Designing a minibinder against a DUF3301 domain-containing protein

An arginine sits in the middle of a target strand, its long, positively charged side chain flanked by leucines, near a hydrophobic helix. This site belongs to a DUF3301 domain-containing protein from a Gammaproteobacteria bacterium, and the binder set against it was a 93-residue miniprotein. All structures and outcomes here were computed, and none has experimental support.

Target sequence: MQAALLMIALGSVAYFWWSSAGVHERVMHTAKLACQKADMQLLDATVALRKLRLQRDEQGRLRLARLYEFEFSHNGLDRHEGYIVTLAERIYQVHLYLPDDHPLADQTPTQH

Starting binder: EKPVYINEYDDYPEYGEYFFYEPPDPDGDGDYLDIDIDEDENGNVYFNVYFPKGASPFVKRLIIDILRISAQADSPEEFAEKFLELFEKLFLQ

In the starting model, the binder's second strand paired with the target's backbone at R50, L52 and L54. That arginine, R53, met the binder's F20, Y32 and D34, while the binder's second helix rested on the target's V13 and W17. Every swap was made in the binder, on the current lead, which at first was this design.

Trial 1. E88→K left predicted binding essentially unchanged. The swap reversed a charge in the binder's second helix, but neither glutamate nor lysine made a lasting contact with the target. It was not kept.

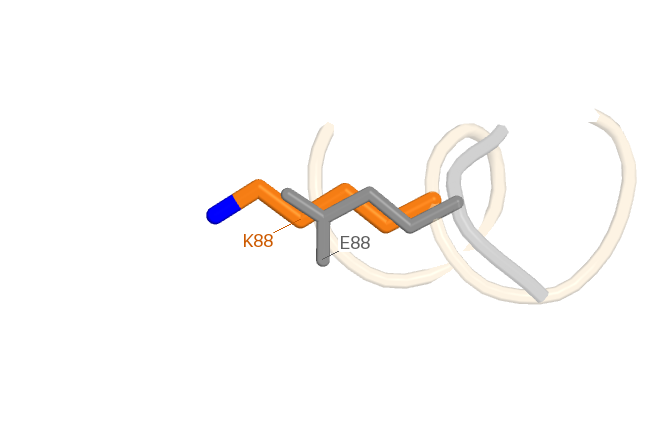
E88→K, with the old side chain gray and the new one orange; target residues, blue in these close-ups, are too distant to appear. In every panel, a dashed line is a polar contact in that particular model; the discussion ignores those that don't recur across predictions.

Trial 2. With D31→S, the design scored level with the current lead and was set aside. This loop aspartate had only brushed the target's L54, Q55 and R56, and serine made no consistent contact. The binder's Y21 also left the target's L87, so neither contact seemed essential.

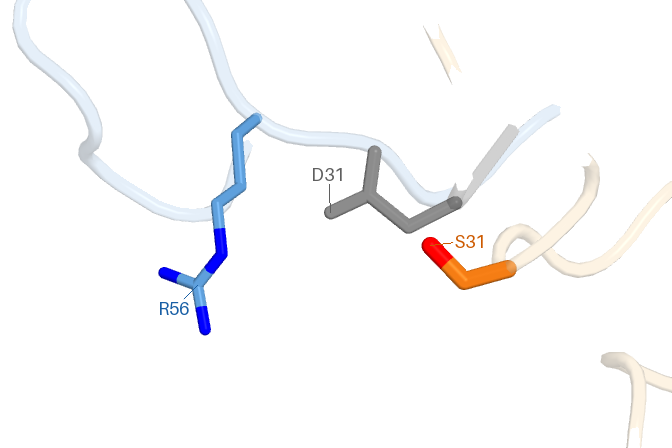
D31→S beside the target's R56.

Trial 3. Y32→T came out far behind in the prediction. The tyrosine, in the loop just before the pairing strand, had lain against the target's R53 and Q55; with threonine, the binder could not be placed reliably. An aromatic ring offers a broad face to such long polar side chains, and a short, branched residue probably could not replace it.

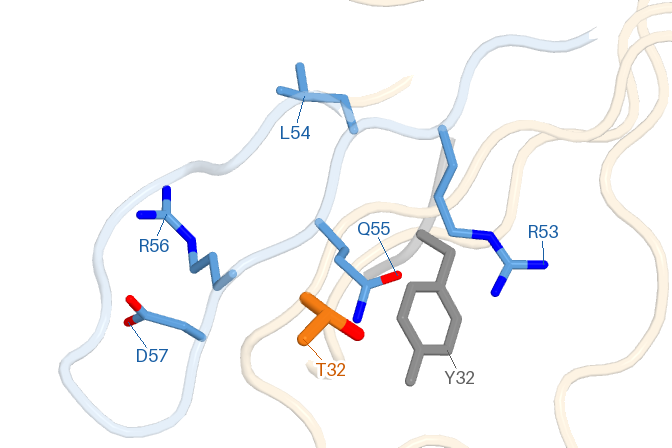
Y32→T laid onto the earlier pose, with the target's R53 through D57.

Trial 4. Y21→F and A80→P together made the modelled interaction weaker. In its loop, F21 kept the tyrosine's contact with the target's A65 but not with L87, while P80 lost alanine's light touch on the target's V13. The L87 contact had gone without penalty in trial 2, so proline disturbing the binder's second helix was a plausible cause, though the swaps were not separated.

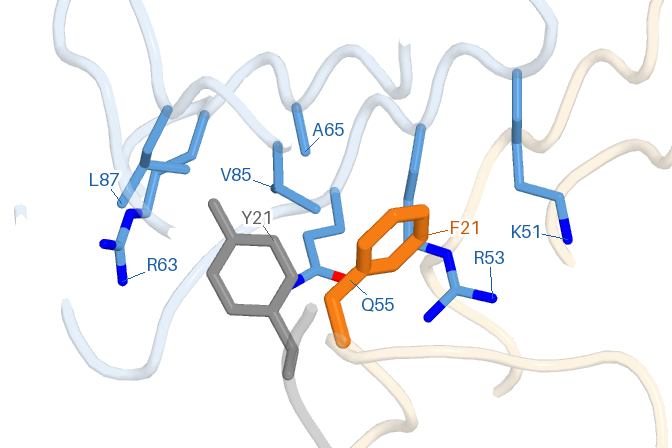
Y21→F among target residues including R53, A65, V85 and L87.

Trial 5. Y18→D with S75→N made no real difference to predicted binding, and the current lead stayed. Both loop positions were peripheral. Aspartate gave up the tyrosine's glancing contact with the target's K51 and R53, and asparagine grazed the target's W17 as serine had. The binder's F87 newly met the target's L6, with no net benefit.

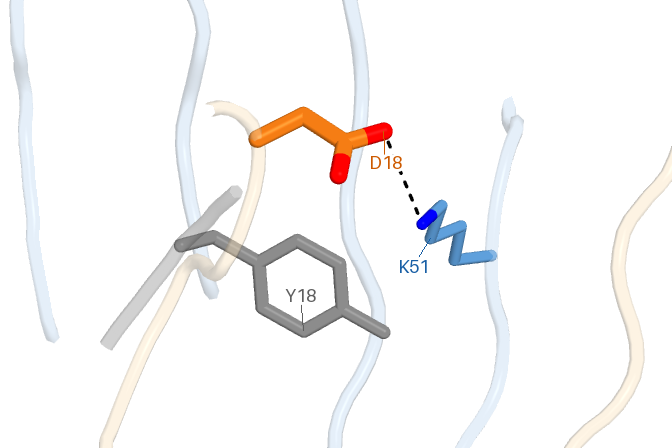
Y18→D near the target's K51, with the old binder laid onto the new pose.

Trial 6. The variant carrying D31→N and I35→L scored below the current lead. Strand residue I35 had packed against the target's L52 and hydrogen-bonded to its backbone, whereas D31 was marginal; the variant had no dependable pose. Leucine lacks the β-branching that suits isoleucine to strands, which may have mattered, but the asparagine could not be excluded.

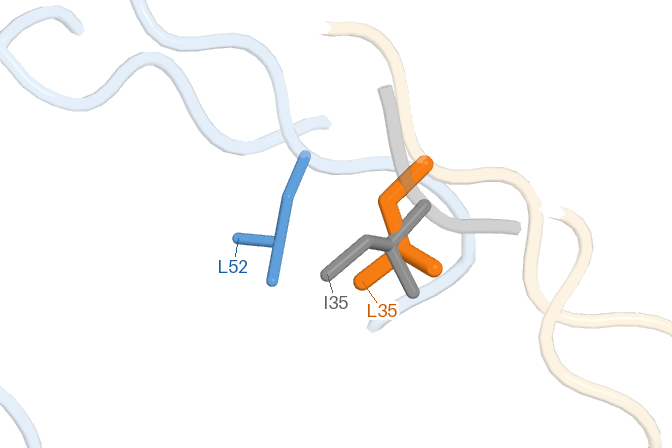
I35→L next to the target's L52.

Trial 7. D34→F and E39→M greatly reduced predicted binding. In the pairing strand, D34 had formed a salt bridge with the target's R53, and E39 had just reached the target's R50. After the swaps, the binder's placement was uncertain. Removing both polar groups from opposite a basic strand may have been the trouble, though neither swap was tested alone.

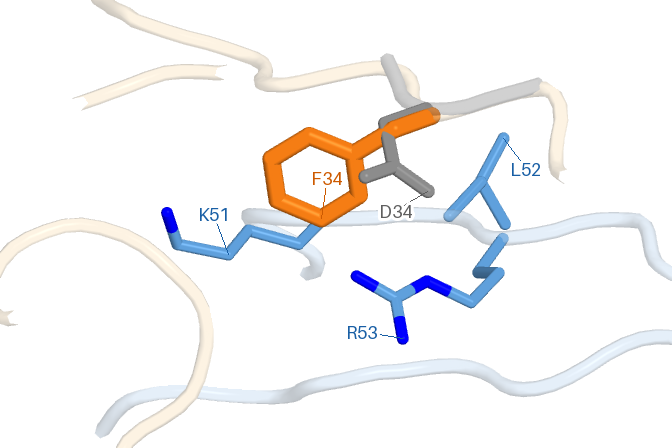
D34→F laid onto the earlier pose, with the target's K51, L52 and R53.

Trial 8. D25→I and D29→E came out ahead in the prediction and became the current lead. Neither loop aspartate had held the target, nor did E29, but I25 packed against the target's Q55 and R63. The binder's Y21 also traded the target's L87 for Y83. Isoleucine covering the aliphatic parts of polar side chains was an attractive explanation, although the gain belonged to the pair.

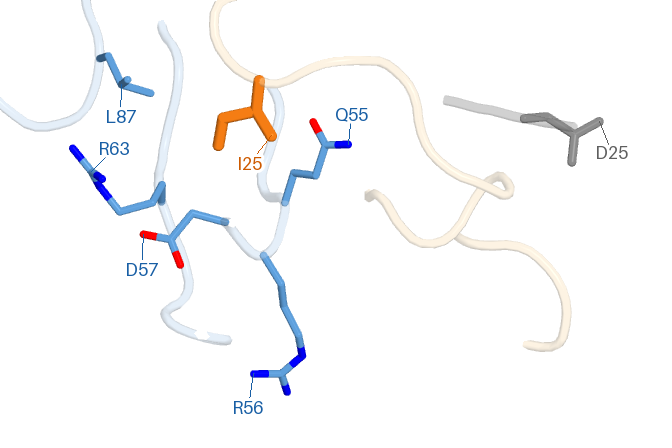
D25→I with the target's Q55, R56, D57, R63 and L87, the old binder laid onto the new pose.

Trial 9. P24→R with D34→E scored far below the current lead. The loop proline had nestled against the target's A65, V85, L87 and Y92, and D34 had bridged to R53; the variant found no convincing pose. A charged arginine was probably ill suited to that hydrophobic patch, but glutamate's extra length may also have contributed.

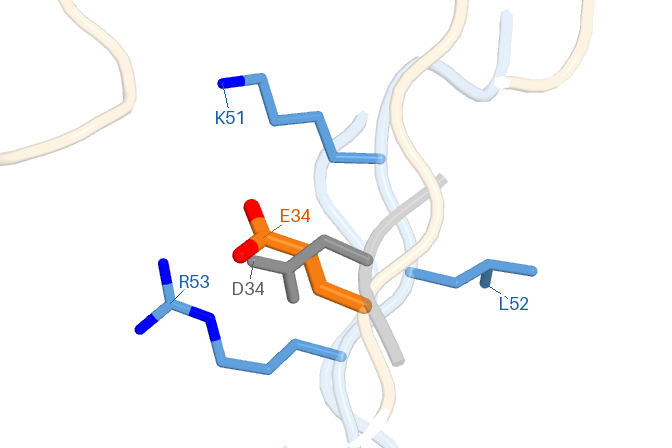
D34→E opposite the target's K51, L52 and R53.

Trial 10. D34→Q alone improved predicted binding and was carried forward. A hydrogen bond to the target's R53 replaced the salt bridge and packing, so a negative charge was not required here. Elsewhere, the binder's I25 gained the target's A65 and its P26 gained L87, though its E29 came near the target's like-charged E58. A neutral amide may have satisfied the arginine while letting the loop settle, which also made glutamate's length a less likely culprit in trial 9.

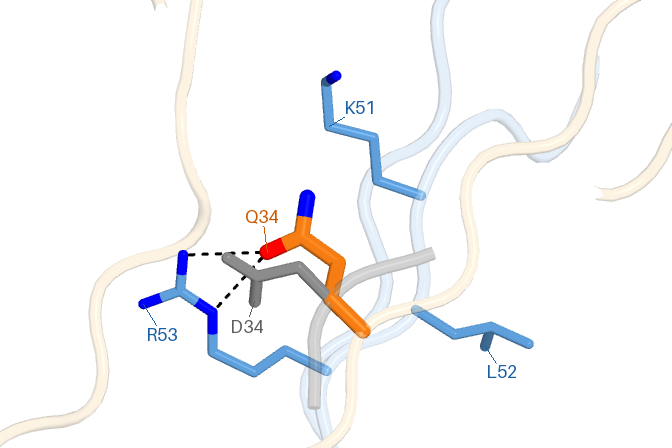
D34→Q opposite the target's K51, L52 and R53.

Trial 11. After I37→W, the design was expected to be a much weaker binder. Isoleucine, in the pairing strand, had packed on the target's L49 and R50. Tryptophan kept the backbone bond to R50, packed on L49 and L52, and hydrogen-bonded to the L49 backbone. The binder's D38 and I25 gained bonds to the target's R50 and R53 respectively, while its P26 left L87. These mostly added contacts did not explain the drop; perhaps the bulky ring strained the pairing.

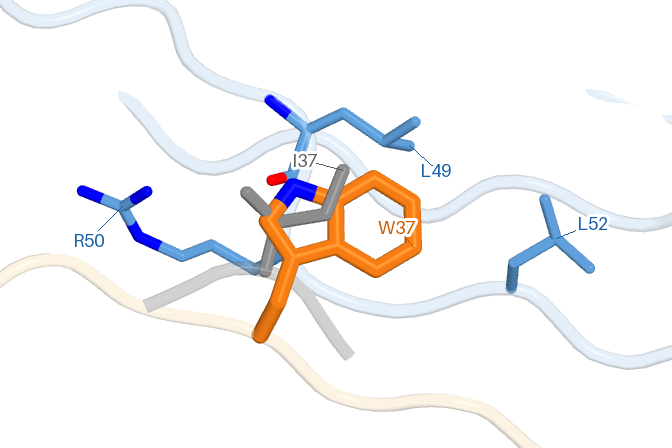
I37→W against the target's L49, R50 and L52.

Trial 12. The modelled interaction got weaker with I25→D and P26→D. I25 had covered the target's R53, Q55 and A65, and P26 had packed on L87 and Y92, its backbone bonded to R63. Neither aspartate held on. The binder shifted, its Y21 moving onto the target's R53 and Q55 and its E29 leaving R56 and E58. Despite the arginines nearby, this loop apparently needed nonpolar surface more than negative charge.

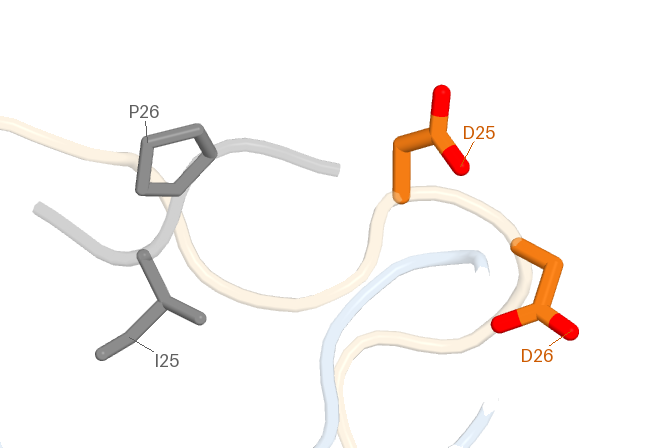
I25→D and P26→D, with the old binder laid onto the new pose and no target residue near enough to draw.

Trial 13. L33→F and F91→Y came out behind in the prediction. In the strand, F33 kept the backbone bond to the target's L54 and added packing there. In the second helix, Y91 lost phenylalanine's contacts with the target's A3 and M7. New contacts from the binder's F19 to the target's E69, and from Q34 to R53, did not compensate. The hydroxyl may have suited the nonpolar helix poorly, or the strand may have been crowded.

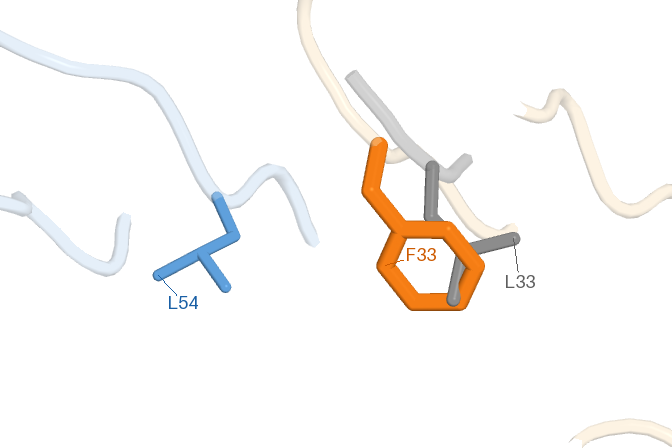
L33→F beside the target's L54.

Trial 14. Predicted binding fell sharply with D31→E and Y32→I. E31 lost a faint contact with the target's Q55, and I32 still reached R53 but no longer Q55. Along the same loop, I25 left the target's R53, and P26 left L87 and Y92. Together with trial 3, this suggested that the tyrosine ring supported the whole loop, although glutamate's share was unknown.

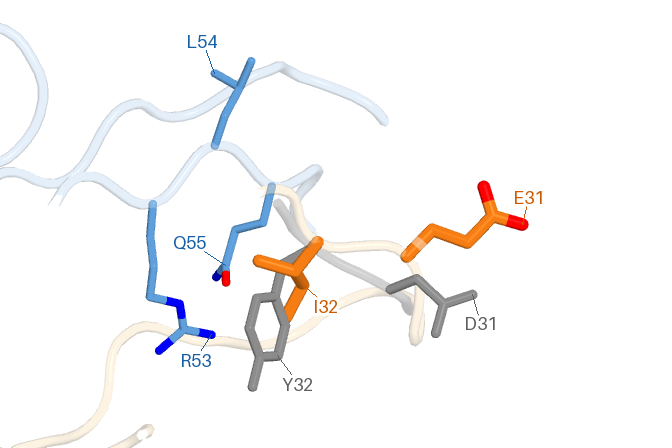
Y32→I and D31→E with the target's R53, L54 and Q55.

Trial 15. F51→Y with S70→A scored about the same as the current lead, and neither was retained. Loop position 51 stayed off the target with either ring. In the binder's first helix, serine had skimmed the target's W17 and W18, and alanine packed on W17. The binder's P26 meanwhile lost the target's L87, and these small changes left no net effect.

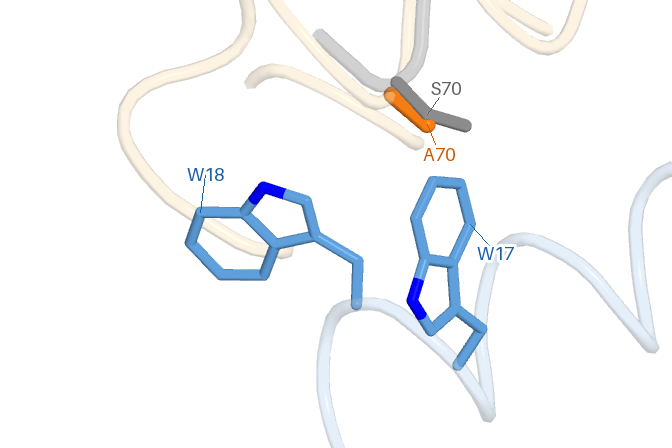
S70→A near the target's W17 and W18.

Trial 16. With F19→P and E88→K, the modelled interaction got stronger, and this became the current lead. Neither position held the target before or after. The binder's pose shifted and its P76 left the target's W18, so the contacts did not account for the gain. E88→K had been neutral in trial 1, hinting that proline usefully stiffened its loop, but that comparison came from an earlier design.

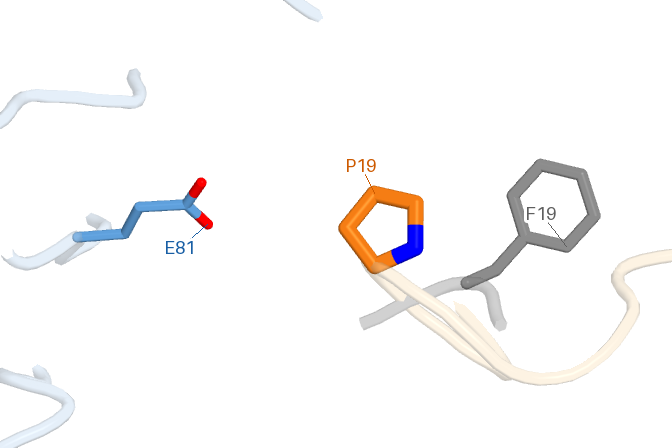
F19→P with the target's E81, the old binder laid onto the new pose.

Trial 17. Y32→K and D36→E scored well below the current lead, by a large margin. Y32 had rested on the target's R53 and Q55, and strand residue D36 had formed a salt bridge with K51; the variant could not be positioned with confidence. Lysine removed the ring and brought positive charge toward an arginine, a likely liability, though the longer acid may have added to it.

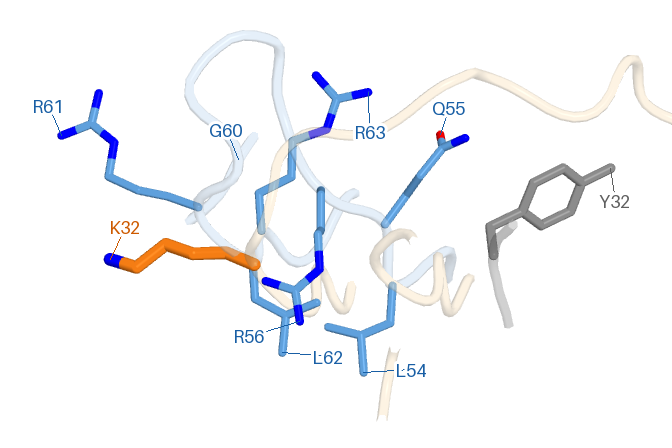
Y32→K laid onto the earlier pose, with target residues including L54, Q55, R56 and R63.

Trial 18. Predicted binding held steady with E39→R and S75→T, and the current lead stood. At strand position 39, a slight contact with the target's R50 became a meeting of like charges, while loop residue T75 skimmed the target's W17 much as serine had. Both positions seemed peripheral enough to tolerate this.

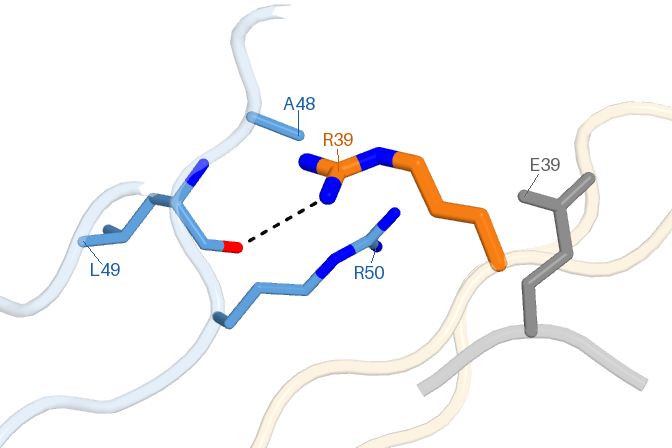
E39→R beside the target's A48, L49 and R50.

Trial 19. E17→P finished even with the current lead in the prediction and was not adopted. Neither loop residue engaged the target. The binder's I25 gained the target's L67, while its P23 lost K51 and its F87 lost L6, a reshuffling without evident benefit.

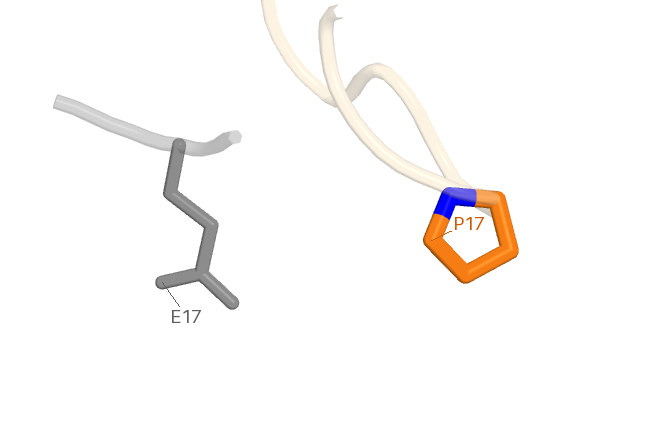
E17→P, with the old binder laid onto the new pose and no target residue within drawing range.

The best design overall came from trial 16 and carried F19→P, D25→I, D29→E, D34→Q and E88→K. It scored far above the starting binder, and its interface was predicted with confidence.

Final binder: EKPVYINEYDDYPEYGEYPFYEPPIPDGEGDYLQIDIDEDENGNVYFNVYFPKGASPFVKRLIIDILRISAQADSPEEFAEKFLELFKKLFLQ

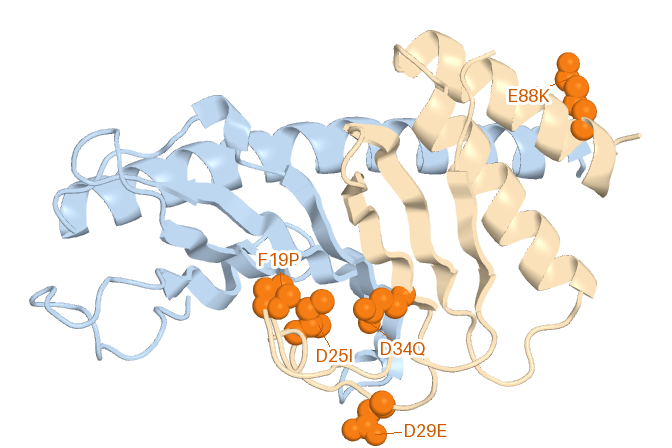
The final complex, with the target pale blue, the binder pale orange and the side chains that differ from the start as orange spheres.

The predictions favored a binder that paired L33, I35 and I37 with the target's backbone at L54, L52 and R50. Around the target's R53, they favored a tyrosine ring at binder position 32 and a neutral, hydrogen-bonding glutamine at 34, with D36 bridging to the target's K51. The binder's P24, I25 and P26 supplied compact nonpolar cover for the target's A65, L67, Y83, V85, L87 and Y92. Along the target's helix, the binder's P76, F79, F83, L84 and F87 formed a hydrophobic face from L5 to W17, although those residues were never swapped.

The predictions argued against replacing Y32, putting tryptophan at 37 or, on the evidence of paired swaps, introducing charge at 24 to 26. Extra contacts and complementary charges did not reliably help; this target appeared to prefer regular strand pairing, a ring against its arginine and a closely fitting nonpolar loop.